# A nanobody against a HigA family antidote protein

The target is a HigA family addiction module antidote protein from Hyphomicrobiales, possibly a single domain of it.

Target sequence: MTLSILPPVHPGEILREEYLVPLNMSAGALAKELNVPRTRIERLAKEYTSLTPDTALRLAKFFRTTPEFWMNMQASYDLKTEAAAIKDELAEIHELEAA

Starting nanobody, numbered sequentially rather than by an antibody scheme: QVQLQESGGGLVQAGGSLRLSCAASGRRIYLFDMGWYRQAPGKERELVATIDFLGDIEYADSVRGRFTIARDNAKNTVYLQMNSLNPEDTAVYYCNAQPLPGLPGGNYDYWGQGTQVTVSS

Here is the predicted structure of the unmutated complex.
Amino acid sequence: MTLSILPPVHPGEILREEYLVPLNMSAGALAKELNVPRTRIERLAKEYTSLTPDTALRLAKFFRTTPEFWMNMQASYDLKTEAAAIKDELAEIHELEAA
Amino acid sequence: QVQLQESGGGLVQAGGSLRLSCAASGRRIYLFDMGWYRQAPGKERELVATIDFLGDIEYADSVRGRFTIARDNAKNTVYLQMNSLNPEDTAVYYCNAQPLPGLPGGNYDYWGQGTQVTVSS
């Protein structure tokens, strides 16, 4: 498995571009359906905050996805973002040698 | 809704190279799982390479090391670079886009019309 060099995909982008926009649904309307504060969904859709397990479970129930669909997106985003941020520190770590 | 148009096929000698393009319109391709499939006469359509919406790539064993899938988000295009071609690679090559899960009516795959690749010995 090789990590892609493509820009990471934030879960908020998927929520906005593939769910809210095509369904003509506002962040506020979704927040109401999920029983969460409007600002939680607005900040997520603007990519200001990470997707939490609580939100992933609610999205999965409402949109009939798995929670893992959302959590894997967030994990991929976090790994790619962090790999870029600590690239030099990772270069200083040596791989475990075979005994 | 996305429309896919393949190009770049043709006749090539064994050992040669071709680059296939799949230009998409209607939707941004980086939001789909994209793939190349091929079908030789009398055979079932088979997976060649995929690049998912997260950017993770997989290859069929028969093409690993010889073919490279790439995505150009600015051009809304997926490429398949095919090197070291042999006659067994002769097939119609299809571009595929898979919608993300859970969308209304979203279980429908999108296919291009295909482009013929013929490798002569």

All structures and binding outcomes here are in silico predictions, not measurements.

## CDR1 and the target's helices

The first mutant has tyrosine in place of Leu31, in the nanobody's CDR1, and it outperforms the starting design in silico. Leucine rests only against the target's Glu18. Tyrosine keeps that contact, extends across Ile14 and Glu13, and hydrogen-bonds to Glu13. A long side chain with a polar tip probably suits this helix, where a hydrophobic residue lies among carboxylates. This mutant becomes the parent sequence, the basis for further mutations and comparisons.

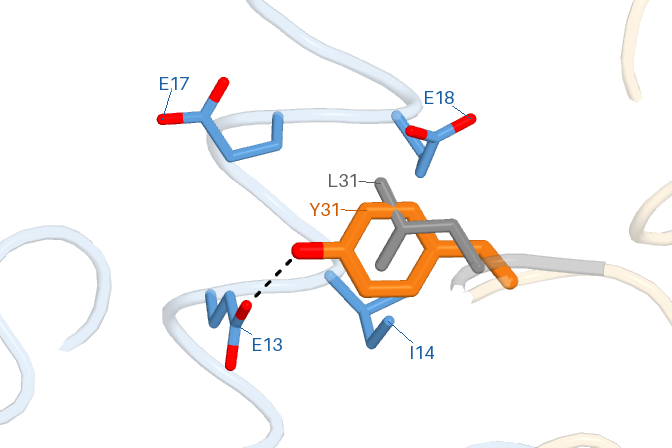
Tyrosine in place of Leu31 near the target's Glu13, Ile14, Glu17 and Glu18, with the old side chain gray, the new one orange and target residues blue. Each close-up shows one of several predicted models, with close polar atoms joined by dashes; the description keeps to bonds found in a majority of the models.

With glycine in place of Tyr31 and valine in place of Leu100 in CDR3, the nanobody is expected to be a weaker binder. Valine still meets the target's Glu18 and Phe69 and adds Tyr19, but glycine gives up Glu13 and Ile14 and only grazes Glu18. Losing the tyrosine is the likelier cause, although the mutations are not tested separately.

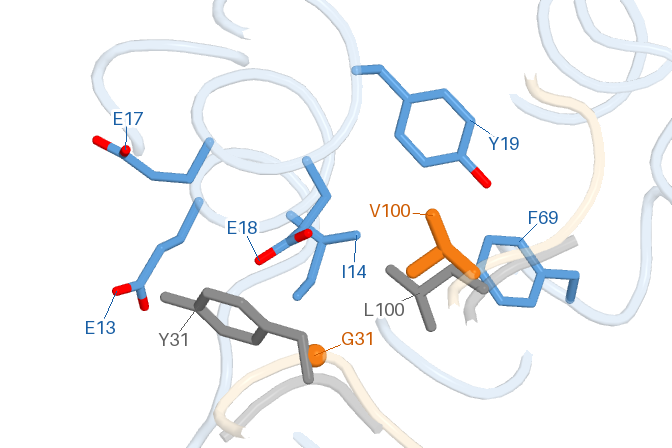
Glycine in place of Tyr31 and valine in place of Leu100, with the target's Glu13, Ile14, Glu18, Tyr19 and Phe69.

## CDR2 and CDR3 around the target's Phe69

Aspartate in place of Gly102, in CDR3, is predicted to be strongly deleterious. The glycine lies lightly against the target's Phe63, Arg64 and Thr65, whereas the mutant cannot be placed reliably on the target. In the parent's arrangement, aspartate would bring bulk and negative charge near the target's aromatic rings and Glu18, which may explain the result.

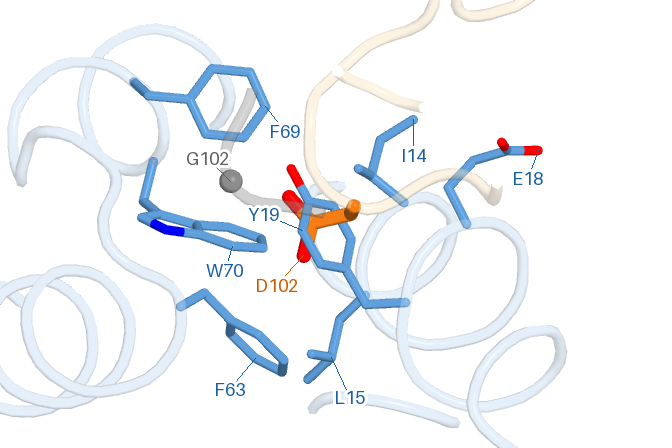
Aspartate in place of Gly102, overlaid on the parent's pose, near the target's Leu15, Glu18, Tyr19, Phe63, Phe69 and Trp70.

A mutant with methionine in place of Phe53 in CDR2 and tryptophan in place of Pro101 in CDR3 underperforms by a wide margin in silico. In the parent, Phe53 covers the target's Ile14, Phe69 and Met73, while Pro101 touches Thr65 and Phe69 and makes a backbone hydrogen bond to Tyr19. The mutant has no dependable modelled complex. Either a flexible chain replacing the phenyl ring or a bulky indole replacing proline could spoil the fit.

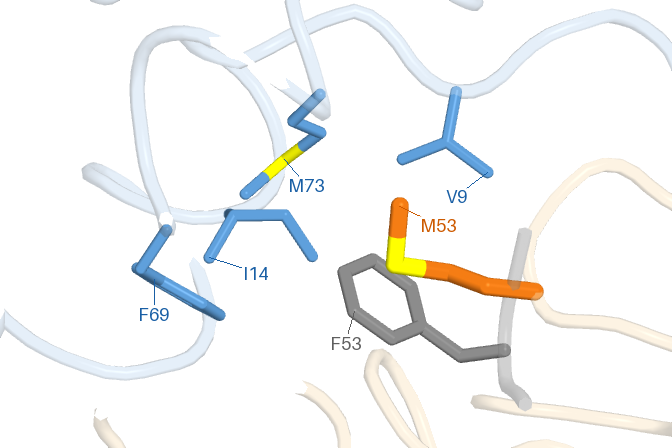
Methionine in place of Phe53, with the target's Val9, Ile14, Phe69 and Met73.

## The loops around the target's Glu13 and Glu18

Arginine in place of Tyr30 in CDR1, together with glutamine in place of Asp109 in CDR3, is predicted to stabilize the complex. Tyr30 has no persistent contact in the parent, whereas arginine forms a salt bridge with the target's Glu13. The nanobody's Tyr31 stops resting against Glu13 but keeps its hydrogen bond. Position 109 stays clear of the target, though both mutations make the nanobody more positive, which may suit this acidic surface. Neither can be credited alone, and both enter the parent sequence.

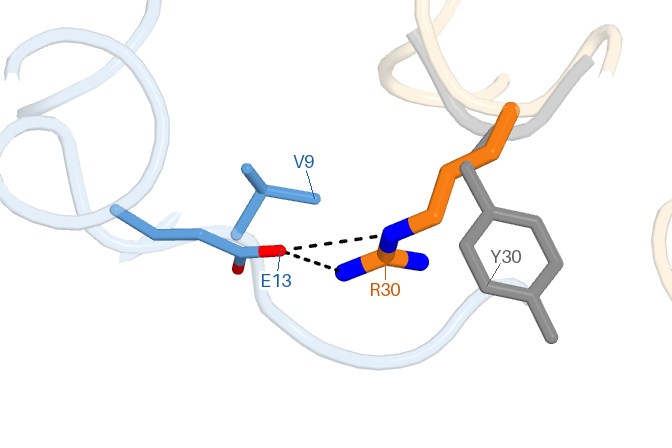
Arginine in place of Tyr30, with the target's Val9 and Glu13.

Putting isoleucine in place of Tyr31 and valine in place of Phe53 is expected to give a much weaker binder. No trustworthy pose emerges. Both aromatic rings that meet the target's Ile14 give way to shorter, branched side chains, and isoleucine cannot hydrogen-bond to Glu13 through its side chain. Too little of the hydrophobic surface may remain covered.

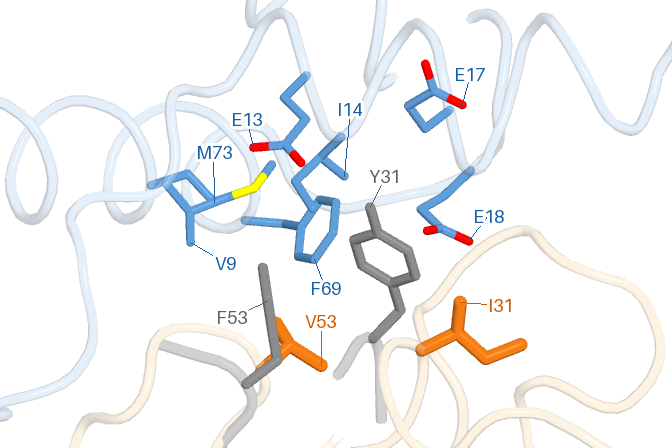
Isoleucine in place of Tyr31 and valine in place of Phe53, with the target's Glu13, Ile14, Glu18, Phe69 and Met73.

The mutant with phenylalanine in place of Tyr31 and tyrosine in place of Pro101 underperforms in silico. Phenylalanine lies against the target's Glu13, Ile14 and Glu18 but lacks the hydroxyl for bonding to Glu13. Tyr101 reproduces the contacts of proline, including the backbone bond to the target's Tyr19. The missing hydroxyl is a plausible cause, but so is the loss of proline's rigidity.

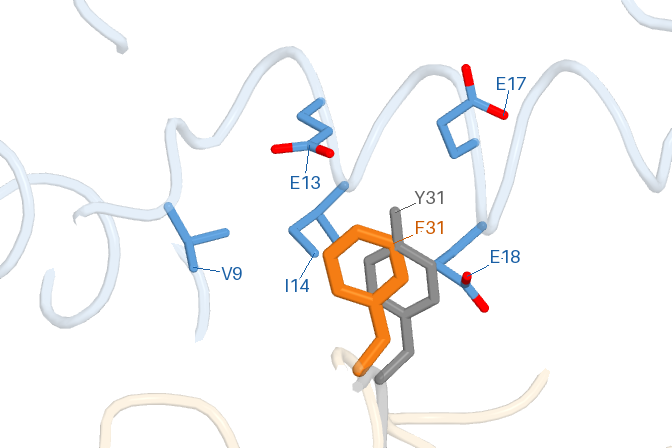
Phenylalanine in place of Tyr31, with the target's Glu13, Ile14, Glu17 and Glu18.

Arginine in place of Leu103, in CDR3, is predicted to be strongly beneficial. Leucine leans on the target's Tyr19, while arginine lies along Glu18 and forms a salt bridge with it. Nearby, the nanobody's Pro104 takes up the contact with Tyr19, Tyr31 gains the target's Glu17 and Phe53 gains Val9, although Leu100 leaves Glu18 and Pro101 leaves Thr65. The benefit probably comes from pairing a carboxylate while keeping Tyr19 covered. Arg103 joins the parent sequence.

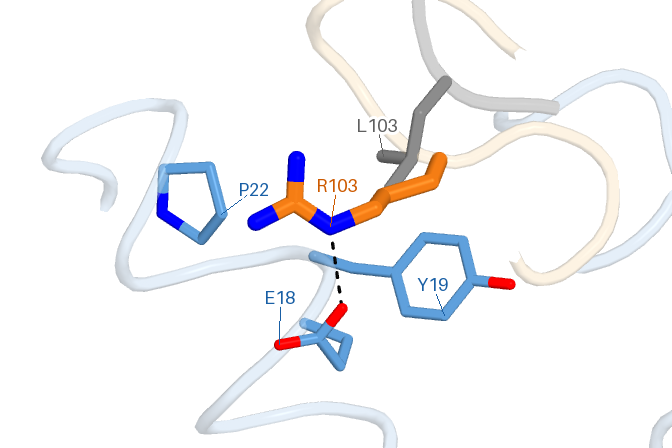
Arginine in place of Leu103, with the target's Glu18, Tyr19 and Pro22.

Asparagine in place of Asp56, in CDR2, is predicted to be neutral. Aspartate only brushes the target's Ser4, and asparagine makes no lasting contact, so this charge seems to matter little. The parent keeps Asp56.

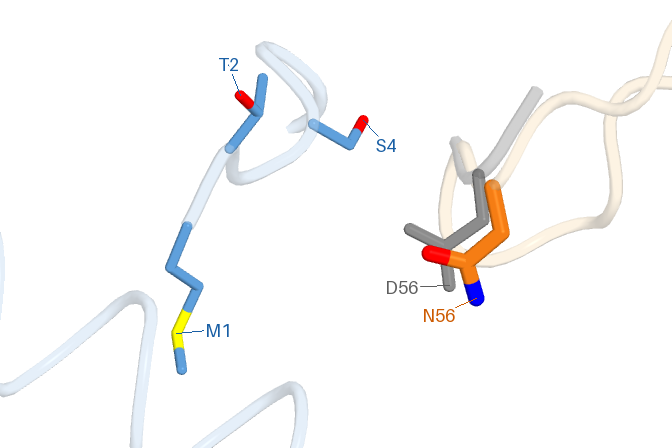
Asparagine in place of Asp56, with the target's Met1, Thr2 and Ser4.

With glycine in place of Arg27 and arginine in place of Tyr31, both in CDR1, the mutant performs much like the parent in silico. Position 27 loses its salt bridge to the target's Glu18. Arg31, however, pairs with Glu13, Glu17 and Glu18 and still covers Ile14. Like tyrosine, it offers a long body and a hydrogen-bonding tip. Gains and losses may cancel, and neither mutation is retained.

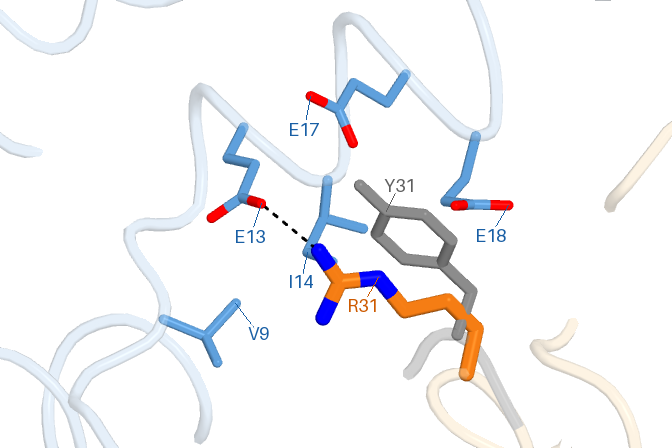
Arginine in place of Tyr31, with the target's Glu13, Ile14, Glu17 and Glu18.

Glycine in place of Arg103 is predicted to destabilize the complex. The salt bridge to the target's Glu18 disappears, and glycine makes only glancing contact with Tyr19. The neighbouring Pro104 also leaves Tyr19 and meets the target's Pro22. This supports the inference that the arginine side chain itself contributes.

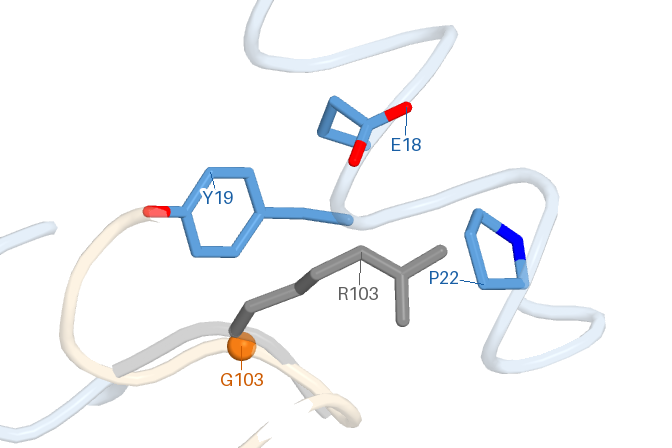
Glycine in place of Arg103, with the target's Glu18, Tyr19 and Pro22.

## CDR2 and the target's N-terminal segment

A nanobody with phenylalanine in place of Gly55, in CDR2, is expected to be a weaker binder. Glycine sits just within reach of the target's Ser4 and Leu6. The new ring settles against Leu6, but the nanobody's framework residue Arg71 loses its own contact there. The ring may merely displace an existing partner, while also restricting a backbone that glycine leaves free to turn.

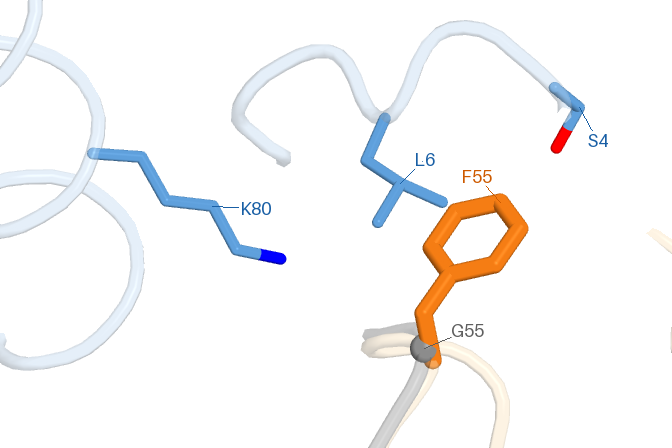
Phenylalanine in place of Gly55, with the target's Ser4, Leu6 and Lys80.

## Across the three CDR loops

Asparagine in place of Asp33, in CDR1, is predicted to be neutral. Neither residue engages the target, and removing a negative charge here brings no evident benefit. Asp33 stays.

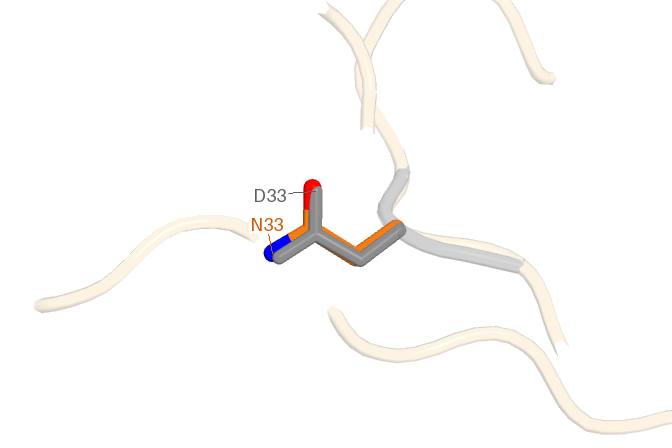
Asparagine in place of Asp33, with no target residue close enough to show.

Serine in place of Tyr108, in CDR3, leaves predicted binding essentially unchanged. Neither side chain holds a contact with the target, so the interface appears not to need this ring. The parent is kept.

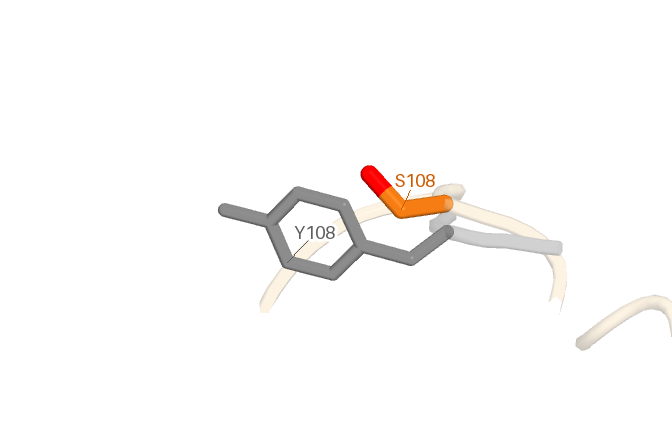
Serine in place of Tyr108, with no target residue near enough to draw.

Combining asparagine in place of Tyr31 with glutamine in place of Arg103 is predicted to be strongly deleterious. Both amides hydrogen-bond to the target's Glu18, and glutamine also touches Tyr19. Yet the shorter Asn31 no longer reaches Glu13, Ile14 or Glu17, and Gln103 cannot form a salt bridge. New hydrogen bonds apparently do not repay the combined loss of coverage and charge.

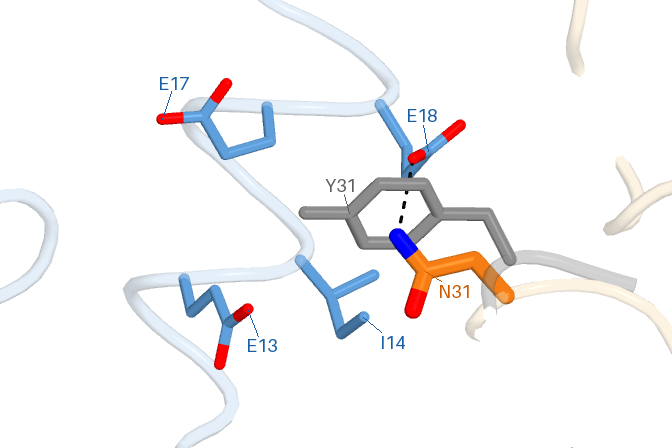
Asparagine in place of Tyr31, with the target's Glu13, Ile14, Glu17 and Glu18.

Glutamine in place of Arg30 performs on a par with the parent in silico. The salt bridge to the target's Glu13 fades to a slight touch, while elsewhere the nanobody's Asp56 pairs with the target's Lys80. That may compensate, or the Arg30 bridge may be worth little, which cautions against crediting it with the earlier gain. Arg30 remains in the parent.

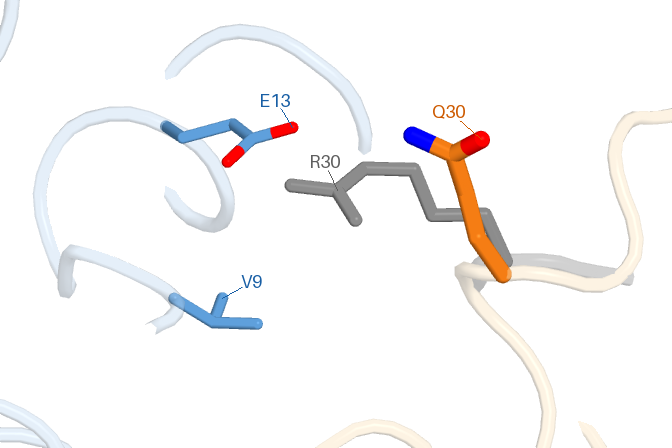
Glutamine in place of Arg30, with the target's Val9 and Glu13.

Phenylalanine in place of Ile29 and tyrosine in place of Phe32, both in CDR1, are together predicted to be neutral. Neither position contacts the target steadily, before or after. The nanobody's Arg28 takes over from Arg27 in pairing with the target's Glu18, suggesting that either can supply the charge. These mutations are not carried forward.

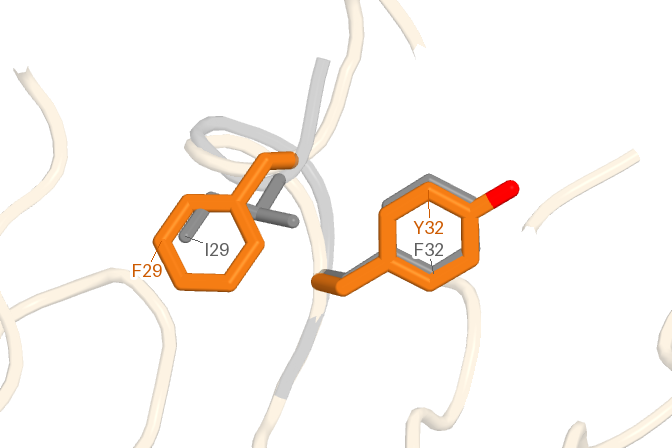
Phenylalanine in place of Ile29 and tyrosine in place of Phe32, with no target residue in drawing range.

Asparagine in place of Leu54, in CDR2, is predicted to destabilize the complex. The backbone hydrogen bonds to the target's Ser4 and Lys80 persist, and asparagine adds a bond to Ser76. It loses leucine's contacts with Val9 and Met73, however, and this nonpolar packing is probably worth more than the new bond.

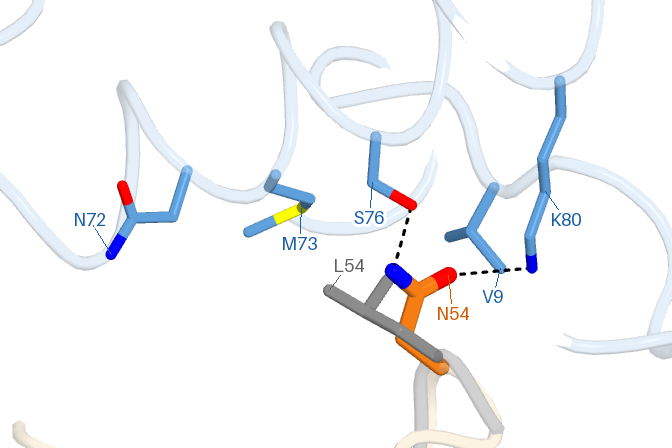
Asparagine in place of Leu54, with the target's Val9, Asn72, Met73, Ser76 and Lys80.

## What the target wants from a binder

The best design carries Arg30, Tyr31, Arg103 and Gln109. It far outperforms the starting nanobody in silico, and its interface is modelled with confidence.

Final sequence: QVQLQESGGGLVQAGGSLRLSCAASGRRIRYFDMGWYRQAPGKERELVATIDFLGDIEYADSVRGRFTIARDNAKNTVYLQMNSLNPEDTAVYYCNAQPLPGRPGGNYQYWGQGTQVTVSS

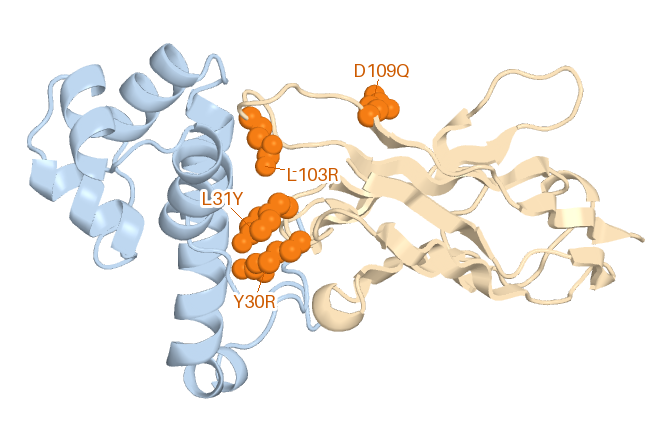
The final complex, with the target pale blue, the nanobody pale orange and side chains that differ from the start as orange spheres.

At the target's acidic helix, the predictions favor long side chains that donate hydrogen bonds or carry positive charge. The clearest cases are the nanobody's Arg103, paired with the target's Glu18, and Tyr31, which covers Ile14 while bonding to Glu13. Arginine may also serve at position 31. Arg27 and Arg30 add salt bridges but appear more replaceable.

On the hydrophobic surface formed by the target's Val9, Ile14, Phe69 and Met73, the predictions favor keeping the nanobody's Leu54 nonpolar. They also support retaining Phe53, Leu100 and Pro101, although these are only ever changed alongside other mutations. In the modelled complex, Pro104 covers the target's Tyr19 and Leu23, and Arg71 meets Leu6.

The predictions disfavor an acidic side chain at nanobody position 102 and a bulky one at 55, where glycine is preferred, as well as trading nonpolar coverage or a salt bridge at position 103 for neutral hydrogen bonds. The mutations tried at positions 29, 32, 33, 56 and 108 make little predicted difference.